Engineer: The target is a DUF1722 domain-containing protein from Bacillaceae: MVENITSERVIKNVVERMWSTNKYDVMARGYEYYKKMKPILQRNSVANVSLFYQFLLECKSLPYSKKGVTTTYEHVWGYYKNEATDEEKTRYKQFVSRLQEIESVFYEFPDVVVDAVTFIRELNEKYPKPYITQSTFIYPKPEWNIVIVKGYLYSIVDGVVTKE

The starting design is an 82-residue minibinder: MEEEDEELDERLERKVRRVAEMMEEYSPRFSSQIKRYLKRMWKRLMAKRSSKGRRDRREYEDLIEYLRSVLLMLRLELEERQ

In silico complex, binder last:
Amino acid sequence: MVENITSERVIKNVVERMWSTNKYDVMARGYEYYKKMKPILQRNSVANVSLFYQFLLECKSLPYSKKGVTTTYEHVWGYYKNEATDEEKTRYKQFVSRLQEIESVFYEFPDVVVDAVTFIRELNEKYPKPYITQSTFIYPKPEWNIVIVKGYLYSIVDGVVTKE
Amino acid sequence: MEEEDEELDERLERKVRRVAEMMEEYSPRFSSQIKRYLKRMWKRLMAKRSSKGRRDRREYEDLIEYLRSVLLMLRLELEERQ
Repeated sequence: MVENITSERVIKNVVERMWSTNKYDVMARGYEYYKKMKPILQRNSVANVSLFYQFLLECKSLPYSKKGVTTTYEHVWGYYKNEATDEEKTRYKQFVSRLQEIESVFYEFPDVVVDAVTFIRELNEKYPKPYITQSTFIYPKPEWNIVIVKGYLYSIVDGVVTKE
Repeated sequence: MEEEDEELDERLERKVRRVAEMMEEYSPRFSSQIKRYLKRMWKRLMAKRSSKGRRDRREYEDLIEYLRSVLLMLRLELEERQ
């Protein structure tokens, strides 16, 4: 039923997938938090799973920032800019302008952010990108610490990786 | 205003039907753990569908989009195994 994972290869894959799915949600709170994860991931040991989990947990408790959301939106747009039509590029620029007017710190997305993210989902239906499709910033999910790797469900709590 | 709510409801219902179709189409190829997880998420979605508040409506829409994203990622994994 539930299996605690001890394989270093599997643990590494799960940690990497969990970071990939959450990194834009972290960046949207602040680019500095996104950068701080890099040295944690570079240690690449089973012993670092607890540190990875705790850092993500702390980031998820932080508010979003206008600066973080704007930076994240520009990064996400980078996946689409070479395929986007002129109309889609114009809509993107309009959203960037509207984002400048939102409050500087917030826990709940203002309507402008909701609309900006909705536009990205529209782009992703037309131009599917796996890194965007898995992103919790674009597709909010109930449990950020659950991921799917190679068709199986895994979770991380503290230093324990569990196969469901 | 009433017209906008009805149009949004119709769009959400189409998306919900698509989620159900994808779950049925790909279910034989999913692990038992994935199937159980998707059923739990579907039940959670149906509970939000019957709720009336503005926050519940946003949560309902988010869960629809989440389920769509999970099913797309699972489909992508199946295609990579070819």

Where do they meet?

Analyst: The binder's third helix runs past target Arg121, Thr133 and Pro142. Its second helix and the preceding loop meet the target's strand-and-loop segment from Ile148 to Leu153. All structures and outcomes here are model predictions, untested by experiment.

Engineer: Pick the word for the E65Y mutant's binding: stronger or weaker?

Analyst: Neither; it is predicted about equal. Binder Glu65, in helix 3, pairs with target Arg121 but sits near the like-charged Glu125. Tyrosine gives up both the attraction and the repulsion, and lies against target Arg121 and Tyr139. The trade seems even, so the starting design stays the parent.

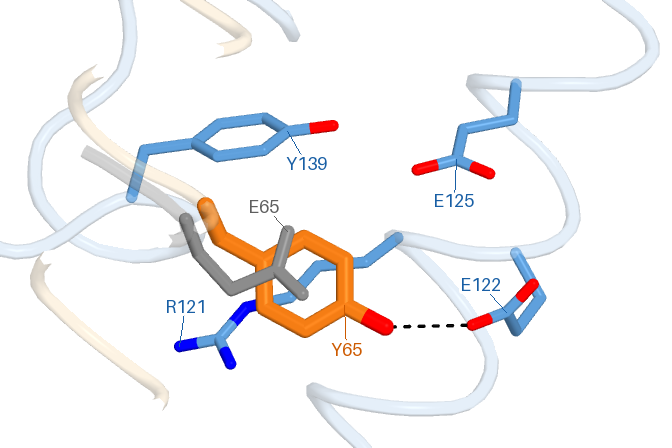
E65Y with target Arg121, Glu122, Glu125 and Tyr139; close-ups show old side chains gray, new ones orange and target residues blue. These views use one predicted model apiece and draw its polar contacts as dashes; a bond that most other predictions lack is treated as absent in the text.

Engineer: Say we put in I34V. Gain, loss or no real change?

Analyst: A predicted loss. Binder Ile34, in helix 2, nestles against target Ile148, Gly151, Tyr152 and Leu153. Valine, a carbon shorter, reaches only Leu153, and binder Ser31 loses its hydrogen bond to the target's Gly151 backbone. This spot seems to need isoleucine's reach.

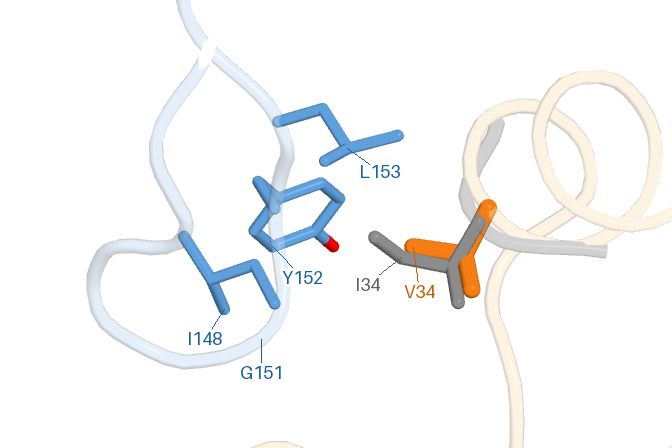
I34V with target Ile148, Gly151, Tyr152 and Leu153.

Engineer: What happens if we go with S31Y?

Analyst: Predicted binding gets much weaker. Besides making that hydrogen bond, the binder's loop residue Ser31 rests against target Tyr152. Tyrosine holds no lasting contact, probably because its ring cannot fit where serine does.

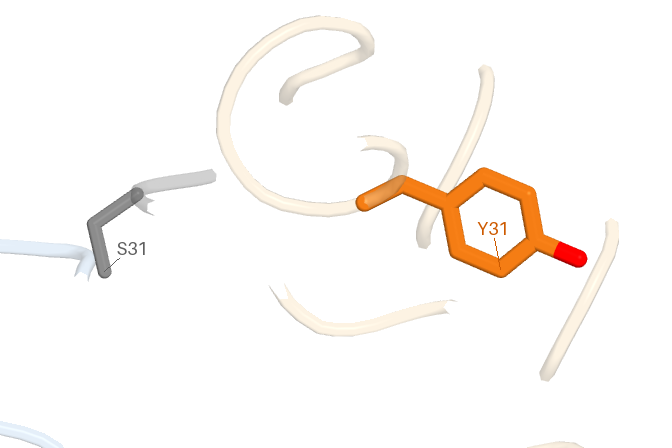
S31Y, with the old binder laid onto the new pose and no target residue close enough to draw.

Engineer: Is Y37I an upgrade?

Analyst: No, a large predicted downgrade. Binder Tyr37, in helix 2, leans on target Leu153. With isoleucine, no reliable binding arrangement emerges, so there are no new contacts to interpret. Hydrophobicity alone apparently isn't enough.

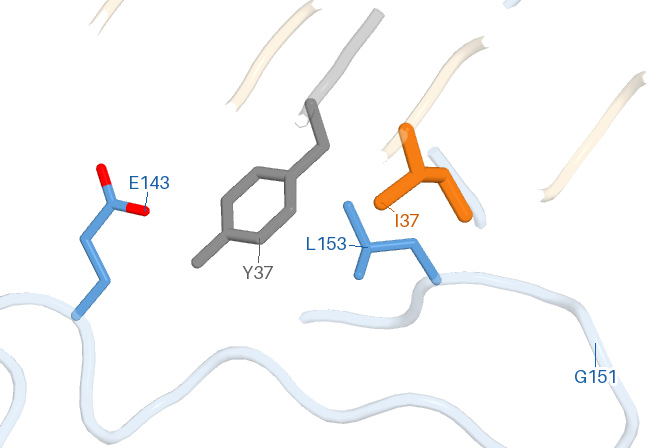
Y37I with target Glu143, Gly151 and Leu153.

Engineer: Does D62I/Y66L/V70I bind better?

Analyst: No, it is predicted to bind worse, and it docks differently. Binder position 62 leaves target Pro140 for Leu57. Binder Leu66 keeps target Pro142 but loses the tyrosine's contact with Lys141. Binder Ile70 meets target Pro142, whereas valine grazed Ile148. These helix 3 swaps come together, so none can be singled out.

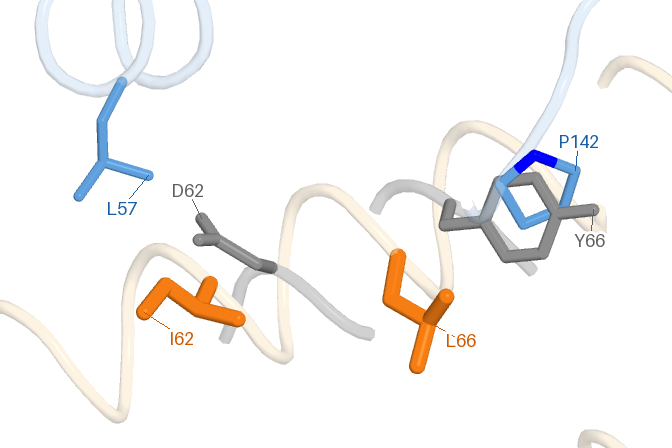
Y66L and D62I with target Leu57 and Pro142, the old binder laid onto the new pose.

Engineer: Does M41L/R44S/R68Q disrupt association?

Analyst: No, predicted association is about the same. Binder position 41 only brushes the target either way. The arginine swaps remove salt bridges to target Glu143 and Glu125, but binder Arg40 and Lys15, respectively, take up those partners, which may compensate.

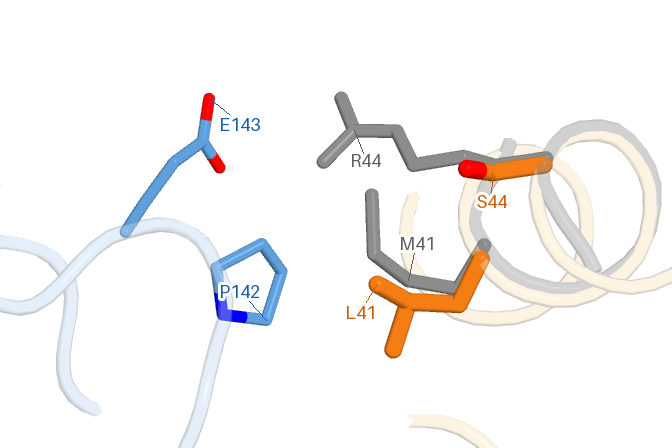
R44S and M41L with target Pro142 and Glu143.

Engineer: Stronger or weaker for S31P/I34Q/R81N?

Analyst: Much weaker, as predicted. Binder Pro31 cannot donate serine's hydrogen bond. Binder Gln34 bonds to the target's Gly151 backbone but loses Ile148 and Tyr152, and a polar group probably suits that greasy patch poorly. Binder Asn81 loses arginine's faint touch on target Lys150.

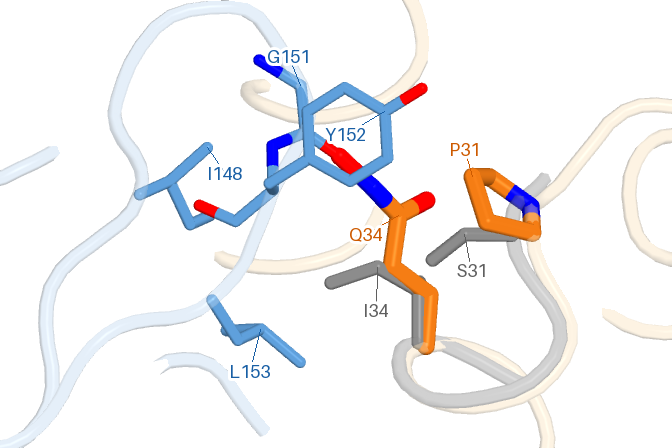
I34Q and S31P with target Ile148, Gly151, Tyr152 and Leu153.

Engineer: Suppose we make Y37F/R68M/R81I. Gain, loss or neither?

Analyst: A computed loss. Binder Phe37 still covers target Leu153, but binder Ile34 slips off target Ile148. Binder Met68 and Ile81 make no stable contact, forfeiting the bridge to target Glu125 and the brush with Lys150. The missing hydroxyl may matter, but this mutant doesn't isolate it.

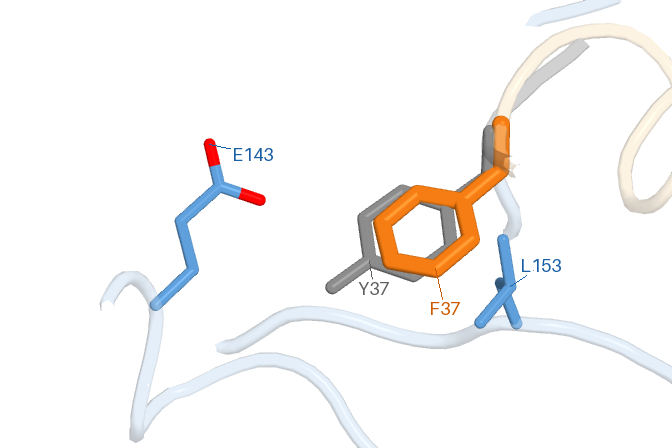
Y37F with target Glu143 and Leu153.

Engineer: What happens with Q33R/R54K/E77P?

Analyst: Predicted binding falls sharply. Binder Arg33 keeps glutamine's contact with target Glu164 and adds backbone hydrogen bonds there and at Met1. Binder Lys54 only skims target Asp111, arginine's salt-bridge partner. Binder Pro77 loses glutamate's hydrogen bonds to the target's Lys150 and Gly151 backbone, and binder Ser31's bond goes too. Proline can also distort helices, making it a plausible suspect.

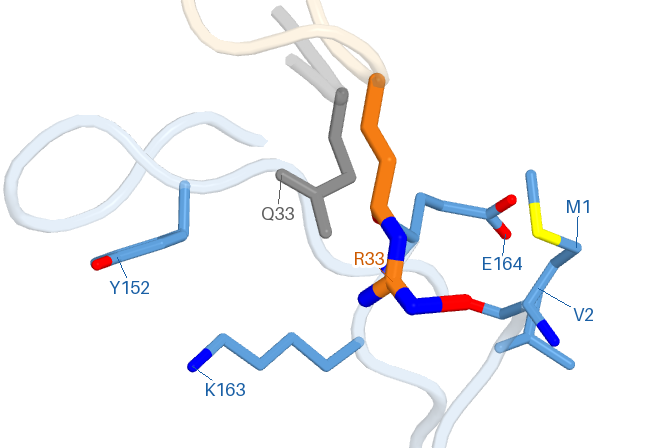
Q33R with target Met1, Val2, Tyr152, Lys163 and Glu164.

Engineer: Is I34M/Y37K/R44Q an upgrade?

Analyst: No, a steep predicted downgrade. Binder Met34 keeps target Ile148 and Leu153 but loses Gly151 and Tyr152. Binder Lys37 still touches target Leu153 and takes over the Glu143 bridge that Gln44 cannot make. Farther off, binder Arg54 and Arg55 lose their bridges to target Asp111 and Glu108, suggesting the disturbance spreads.

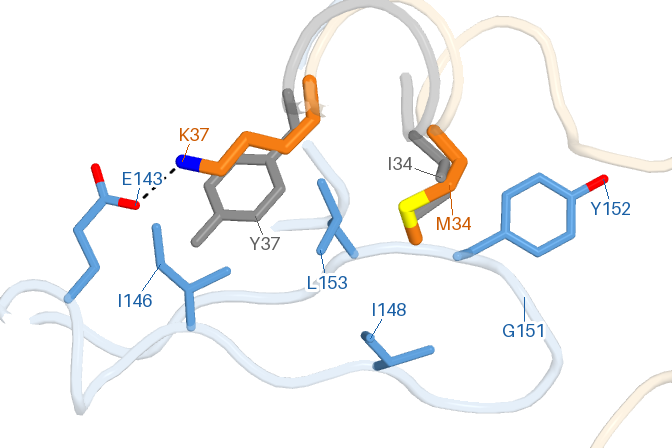
I34M and Y37K with target Glu143, Ile146, Ile148, Gly151, Tyr152 and Leu153.

Engineer: Does Q33M/I34F/Y37R bind better?

Analyst: No, far worse in the prediction. The parent's residues here contact target Glu164 and the Ile148 to Leu153 segment, while the mutant finds no dependable placement. That fits the earlier sensitivity at binder positions 34 and 37, without showing which swap is responsible.

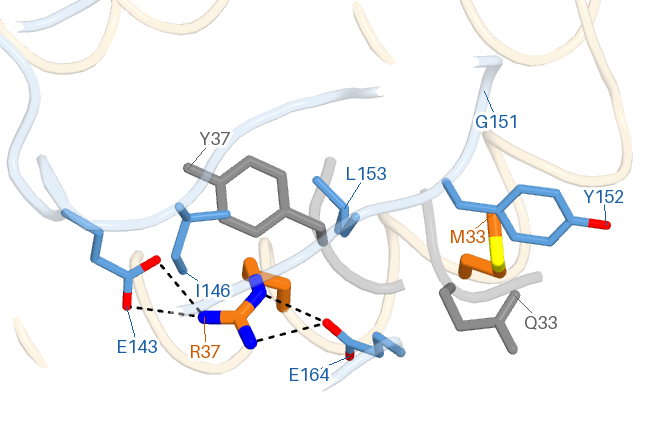
Y37R and Q33M with target Glu143, Ile146, Gly151, Tyr152, Leu153 and Glu164.

Engineer: Does L8R/E65Y/V70L disrupt association?

Analyst: No, predicted association improves, and this mutant becomes the parent. Binder Leu70 settles against target Ile148, which valine hardly reached. Binder Tyr65 again lies on target Arg121 and Tyr139, and binder Asp62 now pairs with Arg121. Position 8, in binder helix 1, has no persistent contact either way. Since E65Y alone is neutral, better hydrophobic filling by Leu70 is a reasonable explanation, though it isn't isolated.

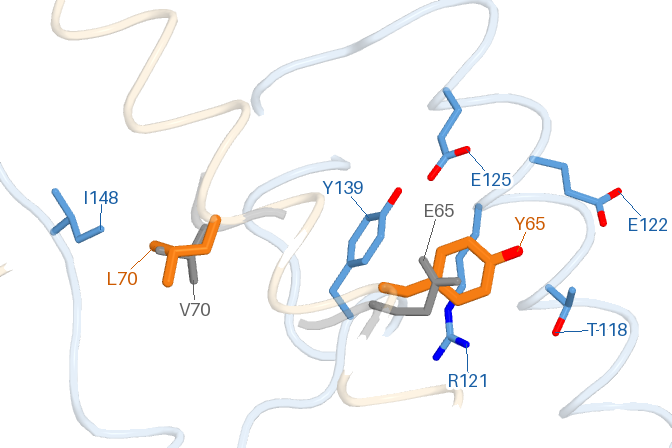
E65Y and V70L with target Thr118, Arg121, Glu122, Glu125, Tyr139 and Ile148.

Engineer: Stronger or weaker with R54K?

Analyst: Neither; predicted binding is about equal. In this parent, binder Arg54 has no firm partner, while lysine forms a salt bridge with target Asp111. That bridge apparently adds little, and arginine stays.

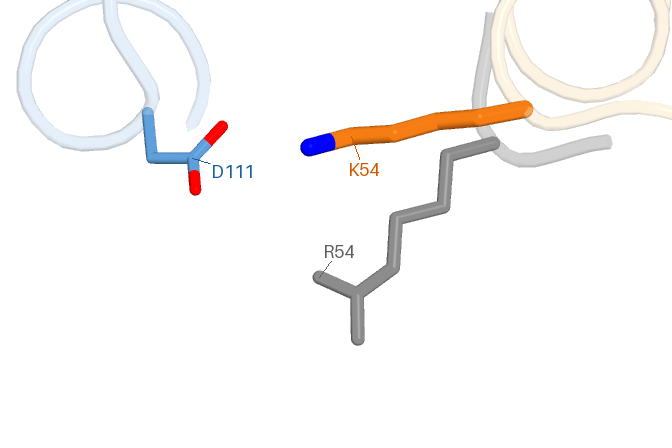
R54K with target Asp111.

Engineer: Say we introduce L76W. Gain, loss or no real change?

Analyst: A predicted gain, making this the parent. Binder Leu76, in helix 3, has no sustained target contact. Tryptophan spreads over target Pro128, Pro130 and Thr133, although binder Met73 gives up Pro130. Proline rings stack well against aromatics, which probably explains the benefit. Binder Lys15 and Tyr65 also pick up polar contacts with target Glu122.

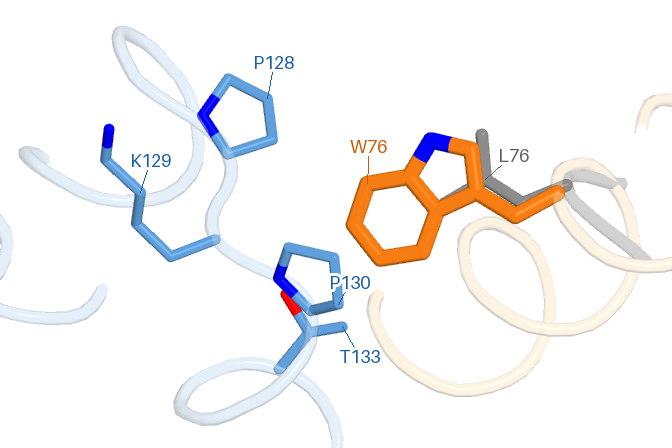
L76W with target Pro128, Lys129, Pro130 and Thr133.

Engineer: What happens if we go with R8E/Y66L/L70Y?

Analyst: Predicted binding gets weaker. Binder Glu8 loses arginine's light touch on target Thr118. Binder Leu66 keeps target Lys141 but drops Pro142, as do binder Met41 and Arg44. Binder Tyr70 retains target Ile148 and hydrogen-bonds to Lys141, which seemingly doesn't compensate. Both mutants containing Y66L fare worse, though neither isolates it.

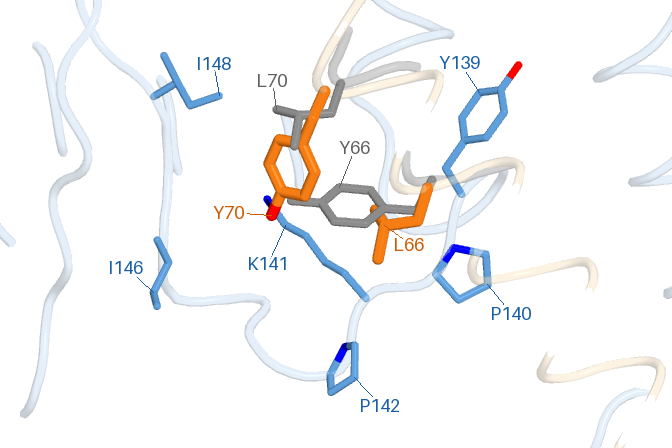
Y66L and L70Y with target Tyr139, Pro140, Lys141, Pro142, Ile146 and Ile148.

Engineer: Which design comes out best overall?

Analyst: The one carrying L8R/E65Y/V70L/L76W, with a confidently modelled interface and better predicted binding than the start: MEEEDEERDERLERKVRRVAEMMEEYSPRFSSQIKRYLKRMWKRLMAKRSSKGRRDRREYEDLIYYLRSLLLMLRWELEERQ

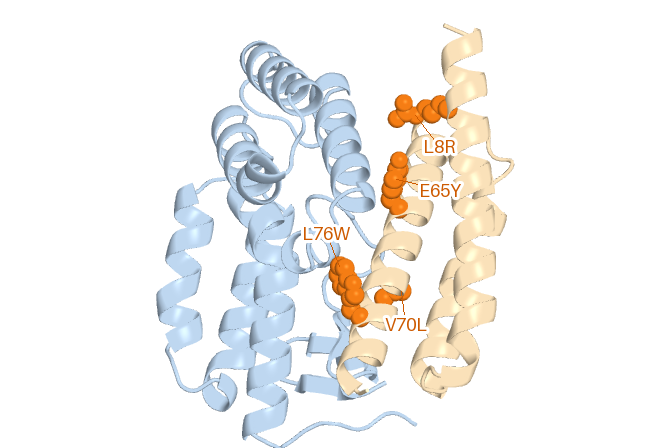
The final complex, target pale blue and binder pale orange, with side chains that differ from the start as orange spheres.

Engineer: So what does this target want from a binder?

Analyst: The predictions favor a close fit around target Ile148 to Leu153: the binder's small hydrogen-bonding Ser31, hydrophobic Ile34 and aromatic Tyr37. Along binder helix 3, they favor tryptophan at 76 over the target's prolines. With less certainty, they favor Leu70 against target Ile148, Tyr66 over target Lys141 and Pro142, and Glu77 bonding to the target backbone at Lys150 and Gly151.

Binder positions 44, 54, 65 and 68 look more flexible, with salt bridges that can be traded. The predictions argue against bulk at binder position 31, a shorter side chain at 34, replacing Tyr37 and, probably, proline within helix 3.